The target is holo-[acyl-carrier-protein] synthase from Halorhodospira halophila, the enzyme that attaches a phosphopantetheine arm to acyl carrier protein. The site is mostly helical and combines an arginine-rich surface with a cluster of phenylalanines and leucines. The binder is an antibody Fv.

Target sequence: MIAGIGTDIVAVVRLERALERHGERFAQRILAPTELLNFREGGATAAFLARRFAAKEAASKALGTGFSDGVTLRDLEVVHDVRGQPSLRFHGAAAERAVALGVSEAALSLSDEREYAVAFVILVTG

Starting design: VH: QVQLVQSGAEVKKPGASVKVSCKAFGYNFTSDPIHWVRQAPGQGLEWVGWINPKSGNTNYAQKFQGRVTMTRDTSISTAYMELSRLRSDDTAVYYCARYGYDDPEEAIWGQGTMVTVSS VL: DIQMTQSPSSVSASVGDRVTIACRASESVFDDFNWYQQRPGKAPQLLIYAVSNLRSGVPSRFSGSGSGTDFTLTINSLQPEDFATYYCQQDWLDTVTFGGGTKLEIK

Predicted starting complex, target first:
């Protein structure tokens, strides 16, 4: 059963501008610690941030909270399984909301092009 | 002492251009973005844009796209804002401001430059 | 662009009163939200950054709260020097937006 669905599209140039204005401290505000390590190892690109930001926005929509009720960007961690497939791990208030919805699995799909990143999230119960 | 010192007041005709300078003292000029904010008489604050003094990269508010150009000269620690095709509603005080990159408490503002556009 | 809606546009209050000023963002600005104070004839000055952190030298009667889209500035026990205009400001992502301002007048 589907507990929630969310999608988001992000212009990469917005993340480029944010990095220019705020520096790596901006990435630290968005990325969970493991994601920040991956960001640095991958060349610290705006495209990486755009994909993560889109995923986290989509996840917040799927939870039905947006970034209210204590749900933060860092609490919506993008992780990969042994086959390299992306998924989501929830922390803090996001984890509490996922439990309240009865979520057993969070499916994530990411796609990007030079100018945009898009993310799609489905939350599954039971 | 950390401060931003702006050029003096300007009186311009409609259709002209104005270039305001903002000279930084007492810190590494390239360490933080410089923002430009204006305030028409009796009105609120309006963000114009920012420049990264290290790279020279800029971002402008949509309202000013095509009319504003922000530049800098790192050899004299000075930022510039040029606004073209002036209209009477561009009459305002123009501020430059440093927003602290690592420490928001380092935010400082210039004294403001009055630009008057009248026929 | 993110719009910042500030209310009220003006307030008149007595010394010792508690004053509350609200600001709403059209979309989440997370904690990249600041308050500025502008005294007549002066440049704006940062008052509160990241929602609730007082800048050094700001009296403890000032406080900020909120999250996401809804933010509040509170002044407890209003003093004569608090006569000023207050602006909220978002600093999220690639743009900056100020609220319309709240003029605080002391009776």
């Amino acid at each position: 059963m589907i507990a929630g669905i969310g999608t988001d599209i992000v212009a990469v140039v917005r993340l480029e501008r944010a990095l220019e204005r705020h520096g790596e401290r901006f990435a630290q505000r968005i990325l969970a610690p493991t994601e920040l390590l991956n960001f640095r190892e991958g060349g610290a690109t705006a495209a990486f941030l755009a994909r993560r930001f889109a995923a986290k926005e989509a996840a917040s929509k799927a939870l039905g909270t947006g970034f209210s009720d204590g749900v933060t960007l860092r609490d919506l961690e993008v992780v990969h399984d042994v086959r390299g497939q992306p998924s989501l791990r929830f922390h803090g208030a996001a984890a509490e909301r996922a439990v309240a919805l009865g979520v057993s699995e969070a499916a994530l799909s990411l796609s990007d092009e030079r100018e945009y990143a898009v993310a799609f999230v489905i939350l599954v119960t039971g | 002492q950390v401060q931003l010192v702006q050029s003096g007041a300007e009186v311009k005709k409609p259709g002209a251009s104005v270039k305001v300078s903002c000279k930084a003292f007492g810190y590494n000029f390239t360490s933080d973005p410089i923002h430009w904010v204006r305030q028409a008489p009796g009105q609120g604050l309006e963000w114009v844009g920012w420049i990264n003094p290290k790279s020279g990269n800029t971002n402008y508010a949509q309202k000013f796209q095509g009319r504003v150009t922000m530049t800098r000269d790192t050899s004299i620690s000075t930022a510039y804002m040029e606004l073209s095709r002036l209209r009477s509603d561009d009459t305002a005080v123009y501020y430059c401001a440093r927003y602290g990159y690592d420490d928001p408490e380092e935010a400082i503002w210039g004294q403001g430059t009055m630009v008057t556009v009248s026929s | 662009d993110i719009q910042m809606t500030q209310s009220p546009s003006s307030v008149s209050a007595s010394v010792g009163d508690r004053v509350t000023i609200a600001c709403r963002a059209s979309e989440s600005v997370f904690d990249d939200f600041n308050w500025y104070q502008q005294r007549p004839g002066k440049a704006p000055q940062l008052l509160i950054y990241a929602v609730s952190n007082l800048r050094s030298g700001v009296p403890s009667r000032f406080s900020g709260s909120g999250s996401g889209t809804d933010f509040t500035l509170t002044i407890n026990s209003l003093q004569p020097e608090d006569f000023a205009t207050y602006y909220c400001q978002q600093d999220w992502l690639d743009t900056v937006t100020f609220g319309g301002g709240t003029k605080l007048e002391i009776k």

Binder residues carry the prefix H: for the heavy chain or L: for the light chain, target residues have no prefix, and numbering is sequential along each chain. All structures and binding effects here are computational predictions, with no experimental measurements behind them. Each candidate makes one substitution in the current lead, which is initially the starting design.

## Candidate 1: L:F30D

L:Phe30, in CDR-L1, rests against Phe67 and Leu73. With aspartate in its place, the modelled interaction gets weaker, and the substitution is dropped.

L:Asp30 forms a salt bridge with Arg29, and H:His35 now meets Arg21, but position 30 no longer covers its hydrophobic partners. A short, charged side chain probably cannot make up for that lost packing.

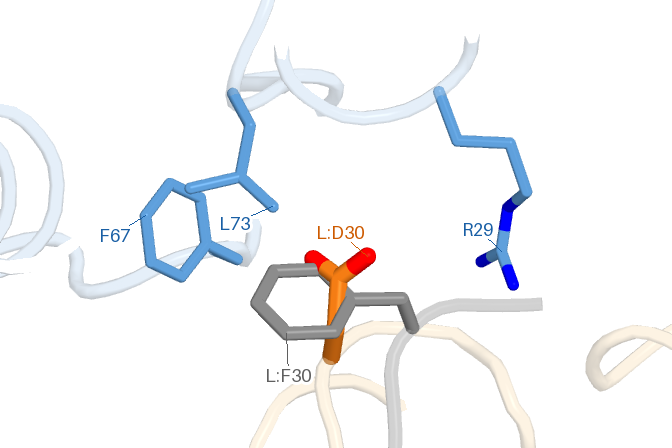
L:F30D with Arg29, Phe67 and Leu73, showing the old side chain in gray, the new one in orange and target residues in blue. Throughout, dashed lines are the polar contacts of just the one model drawn; the text counts only contacts that most of the models share.

## Candidate 2: L:D94P

In CDR-L3, L:Asp94 lies against Arg14 and Arg17 and forms salt bridges with both. Proline here makes a far poorer predicted binder, so aspartate stays.

The new complex cannot be placed reliably, which leaves its contacts unknown. Proline removes the negative charge and restricts the backbone, and either change could be responsible.

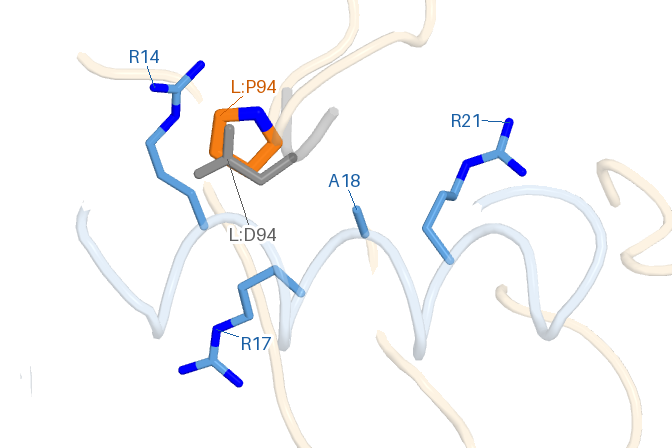
L:D94P with Arg14, Arg17, Ala18 and Arg21.

## Candidate 3: H:S55N

H:Ser55, in CDR-H2, hydrogen-bonds to Glu20. Asparagine leaves predicted affinity about the same, and the current lead stands.

H:Asn55 only grazes Glu20. The salt bridge from L:Asp91 to Arg21 and the backbone hydrogen bond from L:Leu93 to His22 also disappear, so the contacts do not explain the neutral result.

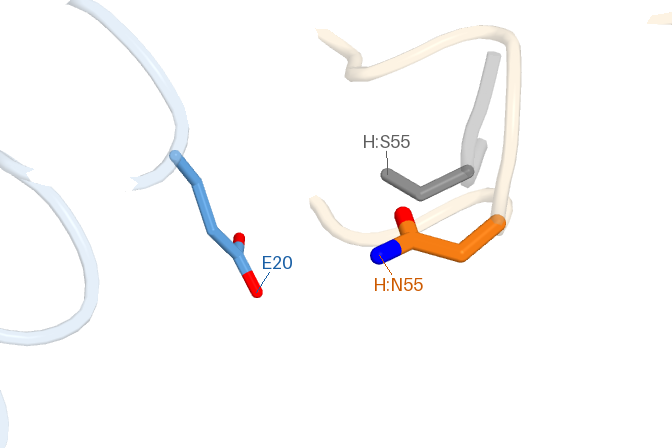
H:S55N beside Glu20.

## Candidate 4: H:N28T

H:Asn28, in CDR-H1, has no consistent contact with the target. Changing it to threonine makes little difference to the modelled interaction, and the change is not kept.

Threonine finds no steady partner either, although L:Asp32 now packs against Arg29. Position 28 probably lies too far from the target for this exchange to matter.

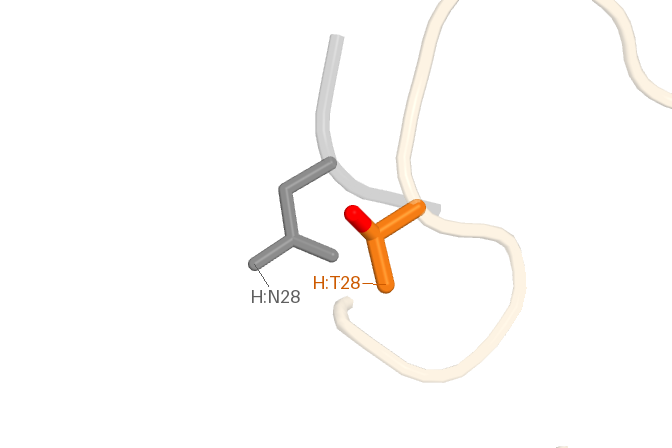
H:N28T, with no target residue near enough to draw.

## Candidate 5: L:F30Q

L:Phe30, the CDR-L1 ring against Phe67 and Leu73, now becomes glutamine. This candidate is predicted to bind more tightly and becomes the current lead.

L:Gln30 retains both contacts, while H:Asp102 gains a salt bridge with Arg25. Glutamine is neutral and longer than aspartate, so it may lay its methylene groups on the patch while its amide stays solvated. The new salt bridge could also contribute.

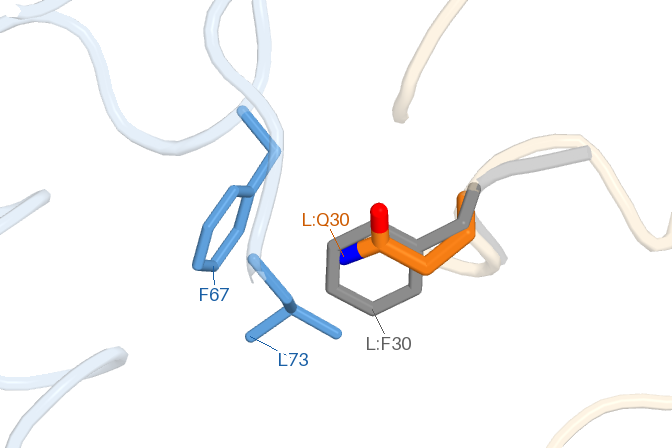
L:F30Q beside Phe67 and Leu73.

## Candidate 6: H:N52R

H:Asn52, in CDR-H2, hydrogen-bonds to the backbone and side chain of Glu20. With arginine here, predicted binding is essentially unchanged, so asparagine remains.

H:Arg52 keeps the bond to the backbone and packs against Glu20 without forming a salt bridge. The side-chain hydrogen bond is lost, perhaps offset by a new one from the backbone of L:Trp92 to His22.

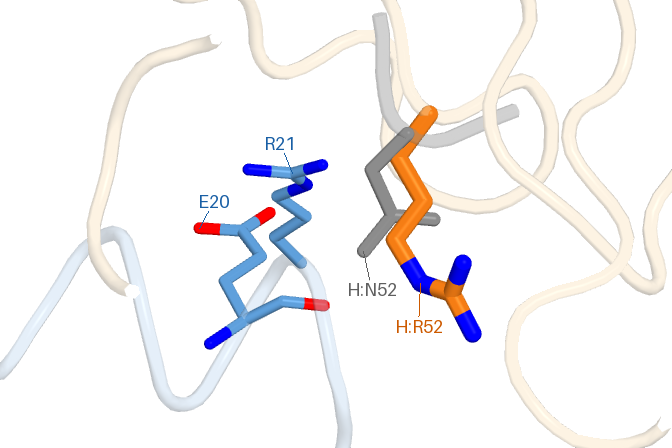
H:N52R with Glu20 and Arg21.

## Candidate 7: L:W92L

L:Trp92, in CDR-L3, spreads across Phe26, Phe53 and Leu73. Replacing it with leucine is predicted to destabilize the complex, and tryptophan is retained.

L:Leu92 merely brushes His22 and Phe26. Although hydrophobic, leucine appears too small to span the surface that the indole ring covers.

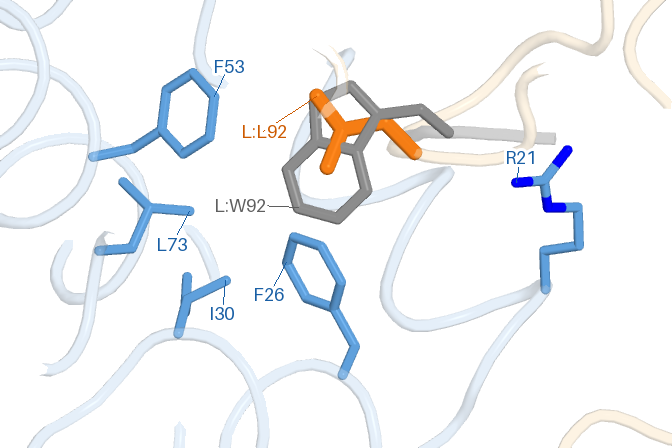
L:W92L with Arg21, Phe26, Ile30, Phe53 and Leu73.

## Candidate 8: L:L93Y

Next along CDR-L3, L:Leu93 touches Phe26 and Phe53, and its backbone hydrogen-bonds to His22. Predicted affinity decreases when it becomes tyrosine, so the current lead is unchanged.

L:Tyr93 keeps those contacts, reaches Arg14 and Leu15, and adds a backbone hydrogen bond to Arg21. Elsewhere, H:Asn59 loses its hydrogen bond to Arg17. The rigid ring may fit awkwardly, or its hydroxyl may be costly to bury.

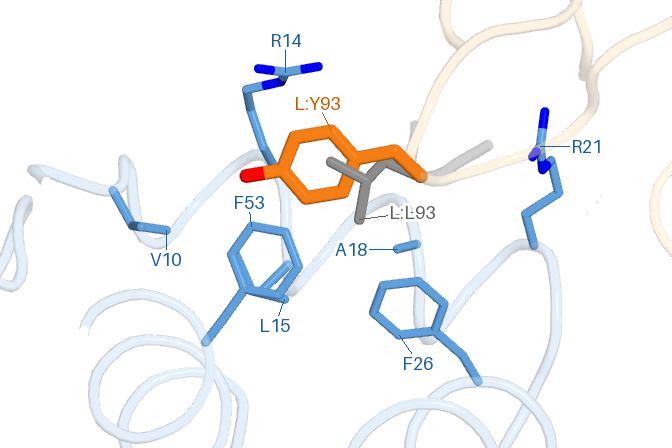
L:L93Y among Arg14, Leu15, Arg21, Phe26 and Phe53.

## Candidate 9: L:L93M

Methionine now replaces the same L:Leu93, with its contacts to Phe26, Phe53 and His22. The modelled interaction gets stronger, and L:L93M joins L:F30Q in the current lead.

L:Met93 packs against Arg14, Leu15, Phe26 and Phe53, with backbone hydrogen bonds to Arg21 and His22. Nearby, the backbone of L:Trp92 gains a bond to His22 and that of L:Asp91 loses one to Arg21. Tyrosine reaches the same partners, so the difference probably lies in fit: methionine is slender and can bend to follow the pocket.

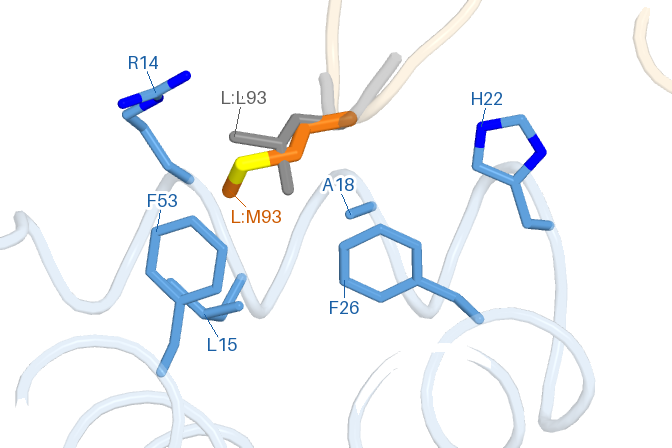
L:L93M among Arg14, Leu15, His22, Phe26 and Phe53.

## Candidate 10: H:N59D

H:Asn59, in CDR-H2, lies against Arg17 and hydrogen-bonds to it. The aspartate variant is predicted to bind more weakly and is set aside.

H:Asp59 still touches Arg17, but with neither a hydrogen bond nor a salt bridge. H:Trp50 loses contact with Arg17, and H:Asp102 loses its packing and salt bridge with Arg25. These losses seem to outweigh new contacts elsewhere with Arg21 and Arg29. Placing an acid near an arginine does not guarantee an ion pair.

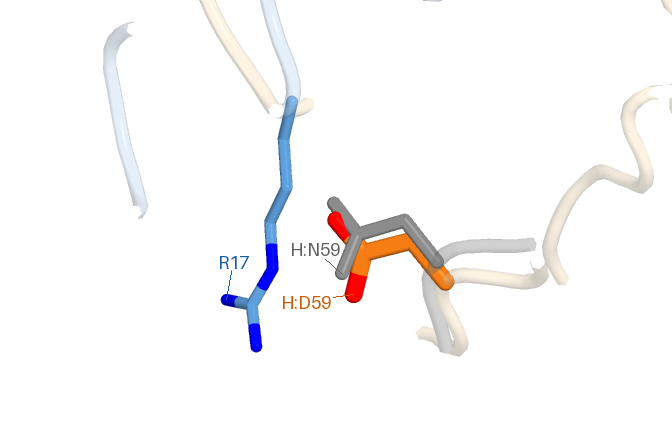
H:N59D beside Arg17.

## Candidate 11: L:D91K

L:Asp91, in CDR-L3, forms a salt bridge with Arg21, and lysine reverses its charge. Predicted affinity hardly moves, and the substitution is not adopted.

L:Lys91 hydrogen-bonds to Arg21 through its backbone, while L:Ser28 loses contact with Phe67. Tolerance of the reversal suggests that the salt bridge brings little net benefit.

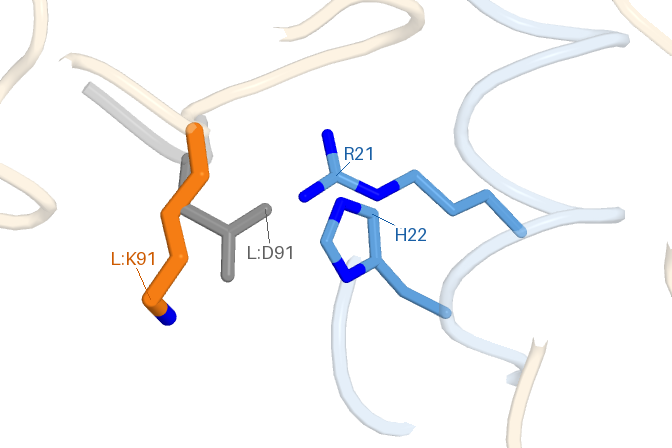
L:D91K with Arg21 and His22.

## Candidate 12: H:W50F

H:Trp50, in CDR-H2, lies across Arg17, Glu20 and Arg21. Phenylalanine gives a poorer predicted binder, so the current lead keeps tryptophan.

H:Phe50 touches Glu20 and Arg21 but misses Arg17. Elsewhere, contacts with Arg21 are gained, those with Arg25 rearrange, and L:Glu27 loses its salt bridge with Arg14. The smaller ring probably covers this helical face less completely.

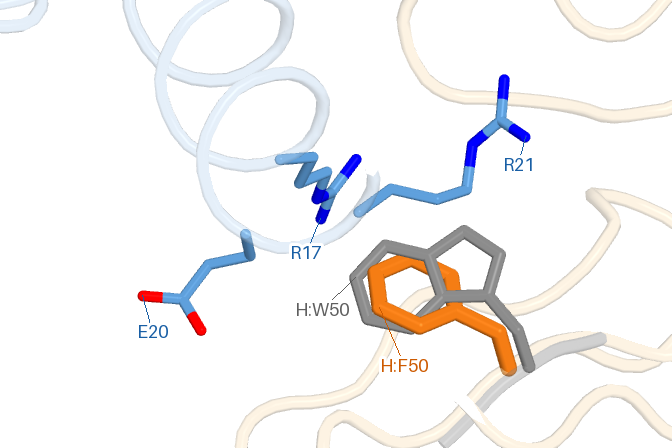
H:W50F with Arg17, Glu20 and Arg21.

## Candidate 13: L:D91S

L:Asp91, still paired with Arg21, now becomes serine. The substitution is predicted to stabilize the complex and is carried forward.

L:Ser91 hydrogen-bonds to Arg21, and H:Tyr101 gains packing against Arg29. Packing is lost between H:Asn59 and Arg17 and between L:Ser28 and Phe67. A small hydroxyl may satisfy Arg21 at a lower cost in shedding water than a charged aspartate or lysine incurs.

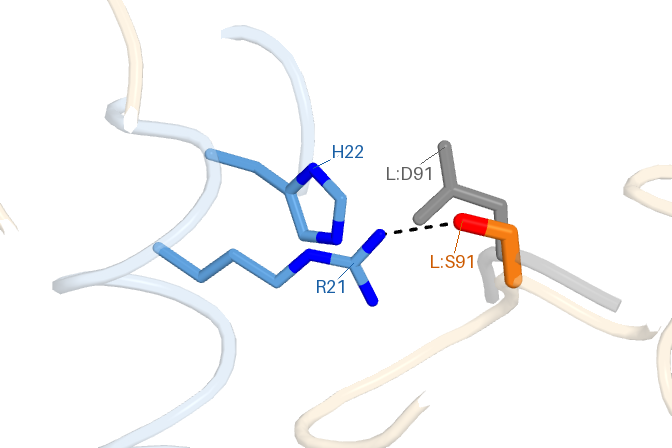
L:D91S with Arg21 and His22.

## Candidate 14: H:N59F

In the current lead, H:Asn59 of CDR-H2 makes only glancing contact with Arg17. With phenylalanine the modelled interaction is about as strong as before, and asparagine stays.

H:Phe59 packs against Arg17, apparently for little net gain. Together with the aspartate result, this suggests that the position accepts bulk more readily than negative charge.

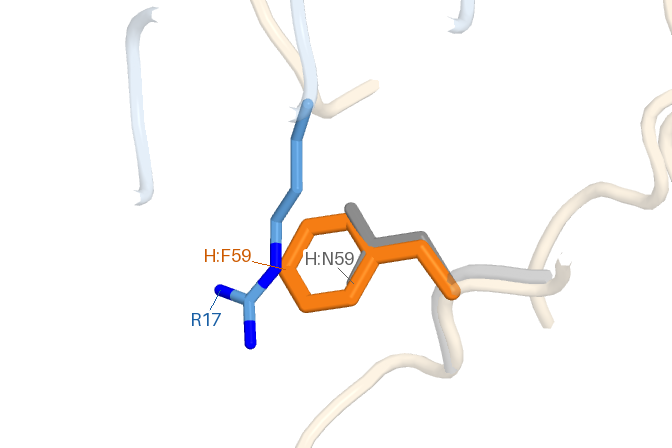
H:N59F beside Arg17.

## The final design and what the target favors

The best design is candidate 13, which carries L:F30Q, L:D91S and L:L93M and is predicted to bind far more tightly than the starting design. Its interface is modelled with confidence.

Final design: VH: QVQLVQSGAEVKKPGASVKVSCKAFGYNFTSDPIHWVRQAPGQGLEWVGWINPKSGNTNYAQKFQGRVTMTRDTSISTAYMELSRLRSDDTAVYYCARYGYDDPEEAIWGQGTMVTVSS VL: DIQMTQSPSSVSASVGDRVTIACRASESVQDDFNWYQQRPGKAPQLLIYAVSNLRSGVPSRFSGSGSGTDFTLTINSLQPEDFATYYCQQSWMDTVTFGGGTKLEIK

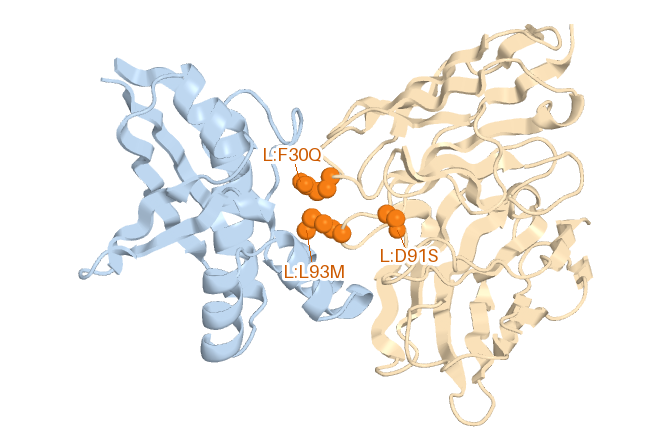
The whole final complex, with the target in pale blue, the binder in pale orange and the side chains of L:F30Q, L:D91S and L:L93M as orange spheres.

On the hydrophobic cluster, the predictions favor a broad aromatic ring at L:Trp92 and a flexible nonpolar chain at L:Met93. At its edge, they favor a neutral residue long enough to reach Phe67 and Leu73, with L:Gln30 the best of those tried.

On the charged surface, they favor the large ring of H:Trp50 across Arg17, Glu20 and Arg21, and the small hydroxyl of L:Ser91 beside Arg21. Acidic residues meet other arginines in the model: L:Asp94 and L:Glu27 pair with Arg14, H:Asp32 and H:Asp102 with Arg25, and L:Asp31 and L:Asp32 with Arg29. Of these acids, only L:Asp94 is probed by a substitution. H:Tyr101 lies against His22, Arg25 and Arg29, while the polar H:Asn52, H:Ser55 and H:Asn57 hydrogen-bond to Glu20.

The predictions argue against shrinking either interface tryptophan, placing tyrosine at L:93 or putting proline at L:94. They also disfavor aspartate at L:30 and H:59, so even on this arginine-rich site, added negative charge is no substitute for a side chain that fits.